Sequence changes in a minibinder against head decoration protein

Head decoration protein (target): MKNRVKFYGEDKKKDIVLNEFFPRKTVTLAQGEVIKYGQALVYDTTTGKYKKYDSSTPGGKLPKTFYVGADEDVDATTEDVKIQVVRASDIDGKLVVGLTDTDYAALDNLDKYGINVRFDNIEAK

Starting minibinder: SEEEERERLLRRYREYLRWMRRVVREEGGDEEMRRRARFFEAMLDAPDVTEEDLREMLEYFRERLREYRRRR

In silico complex, binder last:
């Protein structure tokens, strides 16, 4: 919790989800990935698994249907791991991992994405 | 349970989405309903949507529709 008043009882650990519009999904995280809570993830059509979003790859743009990981730190170094991902939700942008300033600028068109990234200093919907 | 089941689910999904847009346009909708509609539109283009996902989304639509009608 970055700019918010910290209170333990309602915000026990991390709370990236501010308002959930649709249930989370169980997906496969590809072998070789190591992720933190809130990692931006994209679907790999060649493997049928999810991997970290990588904005440095040529043509690497955040897809409209990207997800964020909803599990504690996950280590898939040696094998695929089943994880949960957040779908249609308002999420705390301070907790999202793997996005660049360019990605956040693109998200300024919030109404074009299935996930709405919010920051602490933005009035809640 | 035919190979056509996916296409049937997609047709119903699109029908619900059109209905939701119409409700927002004609009766007014809140920001949450508009955001849901955008997510469900985006999911039609998603390469990872399974038949099971479509069934889940359709049931979610039905539940939200019932809830919406009770309040209106």

All structures and binding effects described here were predicted by computation, and none was measured experimentally.

(1) The first candidate introduced R35M, R38N and F40Y into helix 2 of the starting design, the initial template. R35 lay against target F21 and N116 and paired with D90, close to the like charge of R118. R38 paired with target D111, and F40 touched F22. The combination was predicted to be neutral, and the template was kept. M35 retained F21, while N38 and Y40 only grazed target L110 and F21, respectively. The two lost salt bridges were apparently dispensable here.

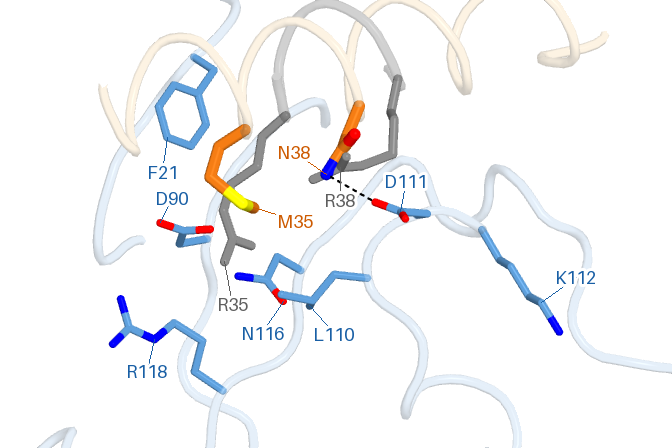
R35M and R38N near target F21, D90 and D111, with old side chains gray, new ones orange and target residues blue. Throughout, dashed lines are the polar contacts of just the one model drawn; the text follows the consensus of the predictions, so the two can differ.

(2) R35Y was combined with P47M and D53H. The loop residue P47 rested on target Y43 and T45, and D53 in helix 3 formed salt bridges with target K25 and R87. Computed binding went down. No reliable pose emerged, but losing the loop's rigid proline or the aspartate's charge may have contributed.

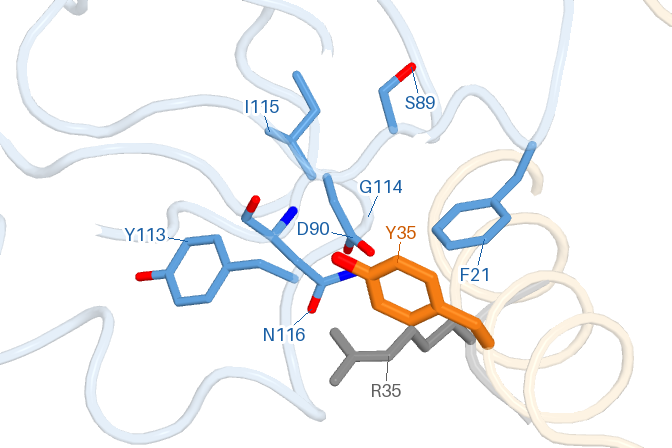
R35Y, overlaid on the template's pose, near target F21, D90 and N116.

(3) E31L, F39I and M57N altered residues touching, respectively, target K125, a patch formed by F22, R87, A88 and G114, and F22 alone. The set was predicted to be deleterious. Its placement was uncertain, although replacing an aromatic ring and a methionine could have thinned the nonpolar cover over target F22.

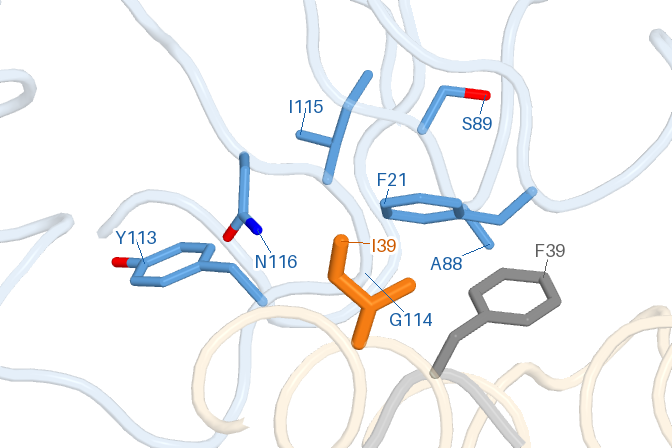
F39I near target A88, Y113 and G114.

(4) This candidate carried R38G, F40Y and D53N, at positions that contacted target D111, F22 and the K25/R87 pair, respectively. Computed binding fell, and no dependable pose was found. Since F40Y had been tolerated in candidate 1, a helix-loosening glycine or the loss of charge at position 53 seemed the likelier cause.

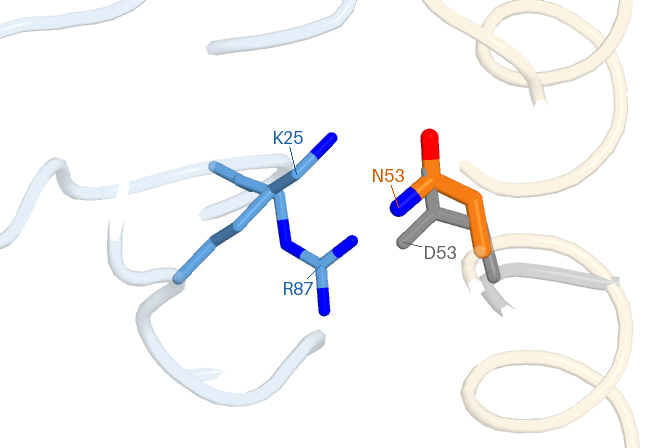
D53N beside target K25 and R87.

(5) R21Q, E32I and R35M were made together. Binder R21, in helix 1, had no steady target contact, whereas E32 and R35 both lay on target F21. The changes were predicted to be strongly beneficial, and this candidate became the template. Q21 remained out of contact, I32 sat on target F21, and M35 reached F21, D111, G114, I115 and N116. The pose shifted, bringing binder R38 onto target K112 and A42 onto Y113, while A46 left T65 and Y60 left F21. Nonpolar side chains plausibly suited the F21 ring, but R35M had brought no gain in candidate 1, and no single change could be credited.

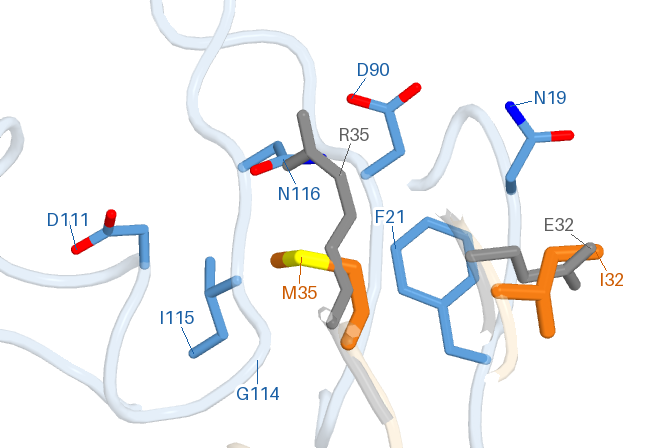
R35M and E32I with target F21, D111, G114, I115 and N116.

(6) The next changes were R38N, M43K and M57F. R38 paired with target D111 and touched K112, M43 had no steady partner, and M57 rested on target F22. Computed binding went up sharply, making this the new template. N38 hydrogen-bonded to the target's D111 backbone and kept K112. K43 hydrogen-bonded to the target's K64 backbone and to Y67, also lying against that ring, while F57 met F22. Binder A46 gained target K64, and D48 gained T65. The new lysine anchor and aromatic pairing were plausible sources of the gain, though neither was tested alone.

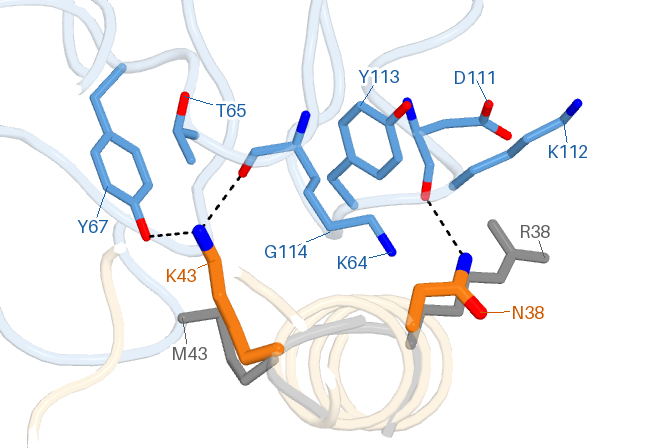
R38N and M43K with target K64, Y67, D111 and K112.

(7) I32N, D48Q and D53Y were applied next. I32 touched target F21, and D53 paired with K25. In the loop, D48 made a backbone hydrogen bond with target K25, hydrogen-bonded to Y50 and rested against Y43 and T65. The predicted effect was strongly deleterious. No trustworthy pose remained, perhaps because both acidic groups near target K25 had been removed.

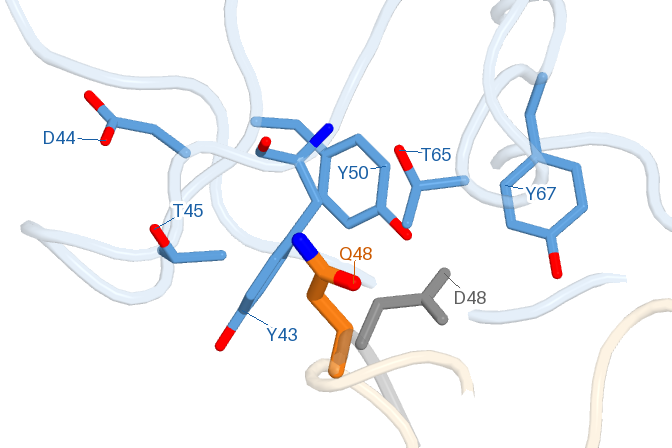
D48Q, overlaid on the template's pose, near target Y43, Y50 and T65.

(8) This candidate combined F40Y, K43R and F57S. Both phenylalanines lay on target F22, and K43 engaged K64 and Y67. Computed binding dropped steeply. Y40 still touched target F22, and R43 kept both hydrogen bonds while adding one to the F66 backbone, although it no longer lay against Y67. S57 scarcely reached F22, suggesting that lost nonpolar bulk was the main cost.

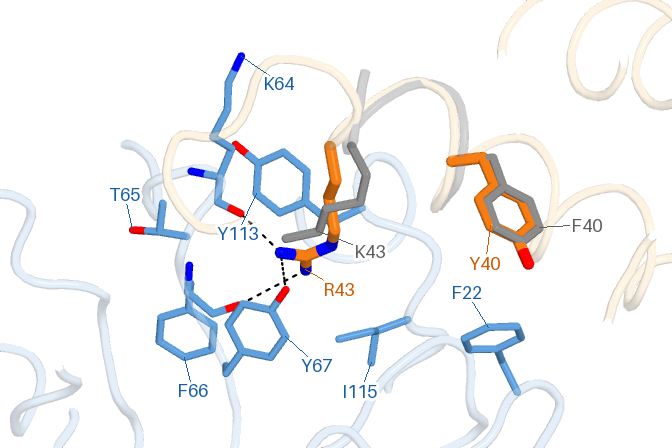
K43R and F40Y with target F22, K64, F66 and Y67.

(9) M35R, R36L and Y60R were tested together. M35 spanned target F21, D111 and G114 to N116, R36 lay on F21 and hydrogen-bonded to its backbone, and Y60 touched F22. The candidate was predicted to be deleterious. R35 paired with target D90 but approached R118, L36 moved to F22, and R60 took over the F21 backbone bond. Binder F39 and F40 both lost target F22, and N38 lost its bond to D111. This disturbed seating of helix 2 probably outweighed the new salt bridge.

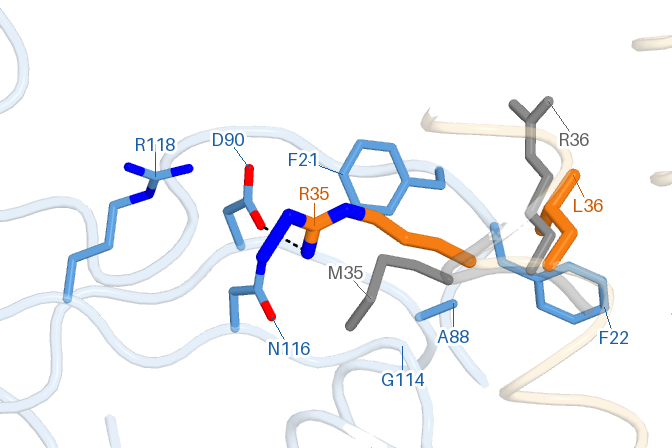
M35R and R36L with target F21, F22, D90 and R118.

(10) The changes were F39L, A42L and D53E. F39 covered target F22, R87 and A88, A42 touched Y113, and D53 paired with K25. Computed binding went down substantially. Yet L39 kept the same partners, L42 added target K64, and E53 added a salt bridge with R87. Binder A46 lost K64, and E31 came near the like-charged target D90. The contacts did not clearly explain so large a drop.

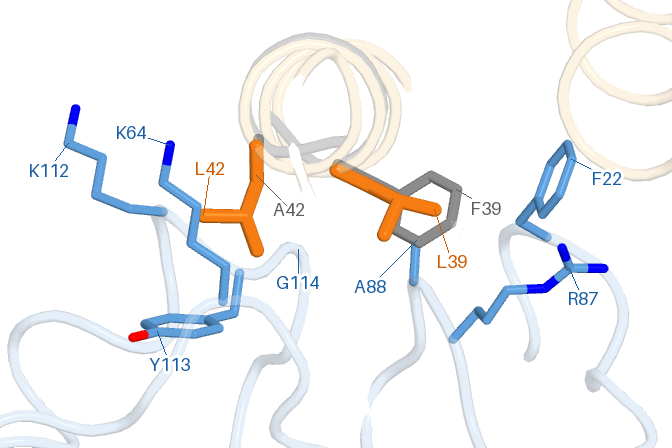
F39L and A42L with target F22, K64, R87, A88 and Y113.

(11) N38S, D48T and D53G altered the residues bonded to the target's D111 backbone, to K25 and Y50, and to K25, respectively. A large deleterious effect was predicted, and the binder could not be placed reliably. As in candidate 7, both aspartates near target K25 were gone, and glycine may also have weakened helix 3.

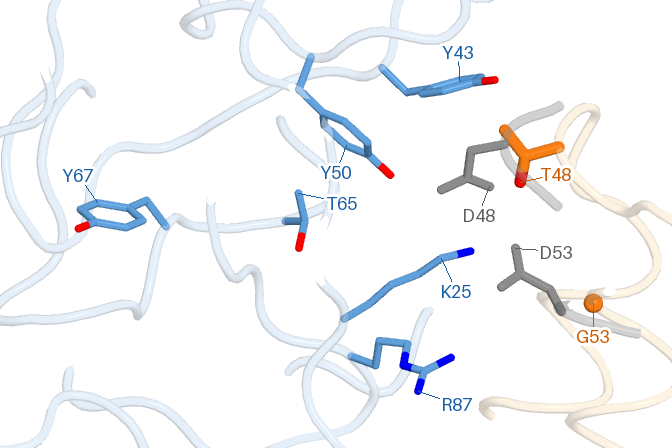
D48T and D53G near target K25, Y43, Y50 and R87.

(12) I32E and M35R restored two starting residues beside target F21. They were accompanied by E56Q, at a glutamate that touched target F22 and paired with R87. Computed binding was essentially unchanged, and the template stayed. E32 still touched target F21, R35 paired with D90 and D111, Q56 hydrogen-bonded to R87, and binder D53 gained a salt bridge with R87. Charge pairing apparently could replace the nonpolar contacts of I32 and M35 in this background.

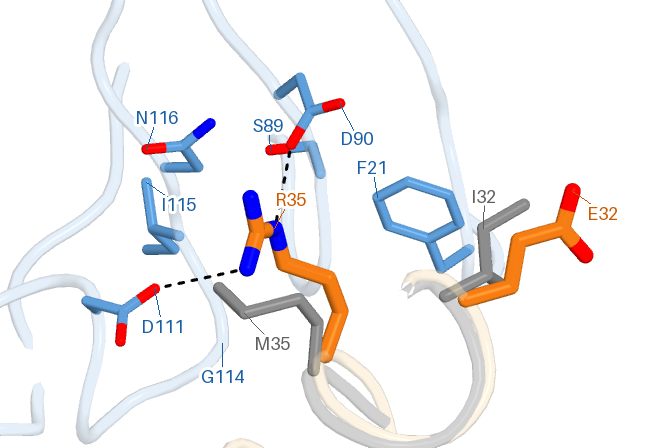
M35R and I32E with target F21, D90, D111 and N116.

(13) F39L and D53E were now joined by A42R, altering the residues at target F22/R87/A88, K25 and Y113, respectively. The candidate was predicted to be strongly deleterious and gave no credible pose. Like candidate 10, it removed the ring at position 39 and enlarged position 42, either of which could have spoiled a close fit.

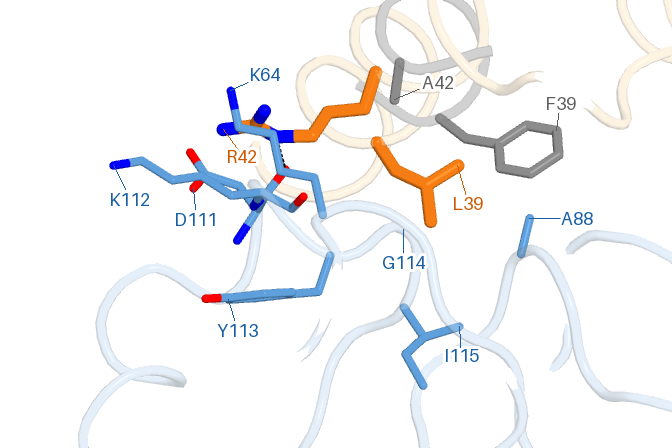
F39L and A42R near target K64, A88, K112 and Y113.

(14) R36E, A42V and D48Y replaced the residues contacting target F21, Y113 and the K25/Y43/Y50/T65 site, respectively. Computed binding declined markedly. Without a reliable pose the cause stayed open. Valine is less suited to a helix than alanine, and tyrosine may have been too bulky for the aspartate's site.

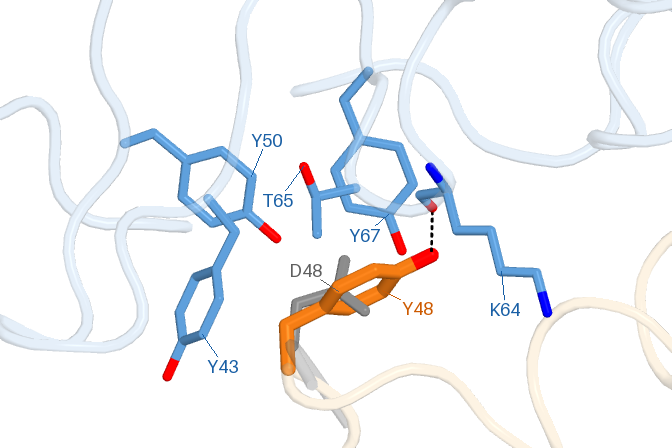
D48Y near target Y43, Y50, T65 and Y67.

(15) I32E and M35R, beside target F21, were paired with D53E, beside target K25. The set was predicted to be neutral, leaving the template in place. E32 kept target F21, R35 again paired with D90 and D111, and E53 bridged K25 and R87. Binder D48 also gained a salt bridge with K25. This tolerance of glutamate suggested that the losses in candidates 10 and 13 arose at position 39 or 42.

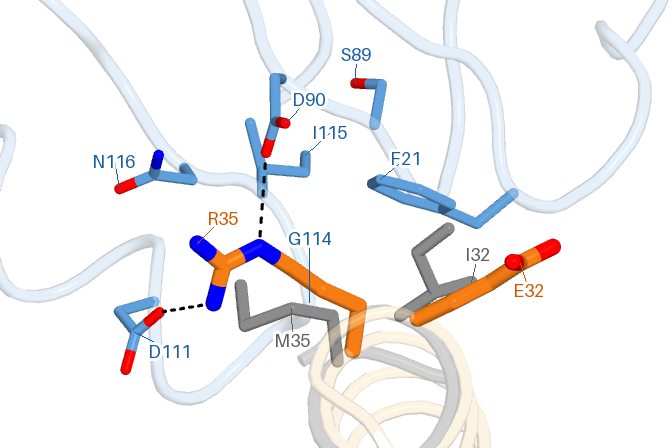
M35R and I32E near target F21, D90, D111 and G114.

(16) M35K, D53S and F57W changed the residues at the target's F21/N116 patch, K25 and F22, respectively. Computed binding fell sharply. K35 kept target F21 and N116 and paired with D90, S53 hydrogen-bonded to K25, and W57 stayed on F22. However, binder N38 lost K112, and D48 lost its backbone bond with K25. Because arginine had been tolerated at position 35, the uncharged S53 or the larger W57 seemed more likely responsible.

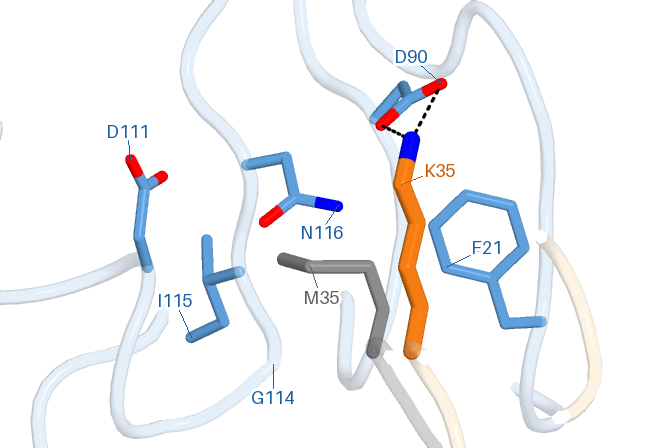
M35K with target F21, D90, D111 and N116.

Candidate 6 was the best design overall. It carried R21Q, E32I, R35M, R38N, M43K and M57F, had a confidently modelled interface, and was predicted to bind far better than the starting design.

Final minibinder: SEEEERERLLRRYREYLRWMQRVVREEGGDEIMRMRANFFEAKLDAPDVTEEDLREFLEYFRERLREYRRRR

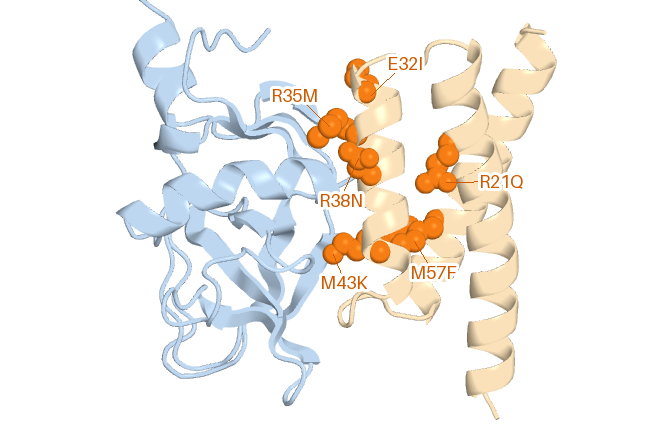
The final complex, with the target pale blue, the binder pale orange and side chains differing from the start as orange spheres.

Although changes were only tested in groups, the predictions favored nonpolar cover of target F22 by binder F39, F40, F57 and Y60, with R36 against target F21. Positions 32 and 35 accepted either isoleucine with methionine or glutamate with arginine. The favored polar anchors were binder N38 at the target's D111 backbone, K43 at K64 and Y67, and D48 at K25 and Y50, beside the loop's P47. Position 53 suited aspartate or glutamate facing target K25, and position 42 a small alanine against target Y113. The predictions argued against removing the acids at 48 and 53, replacing the ring at 39, enlarging position 42, placing a small polar residue at 57, or putting glycine in the interface helices.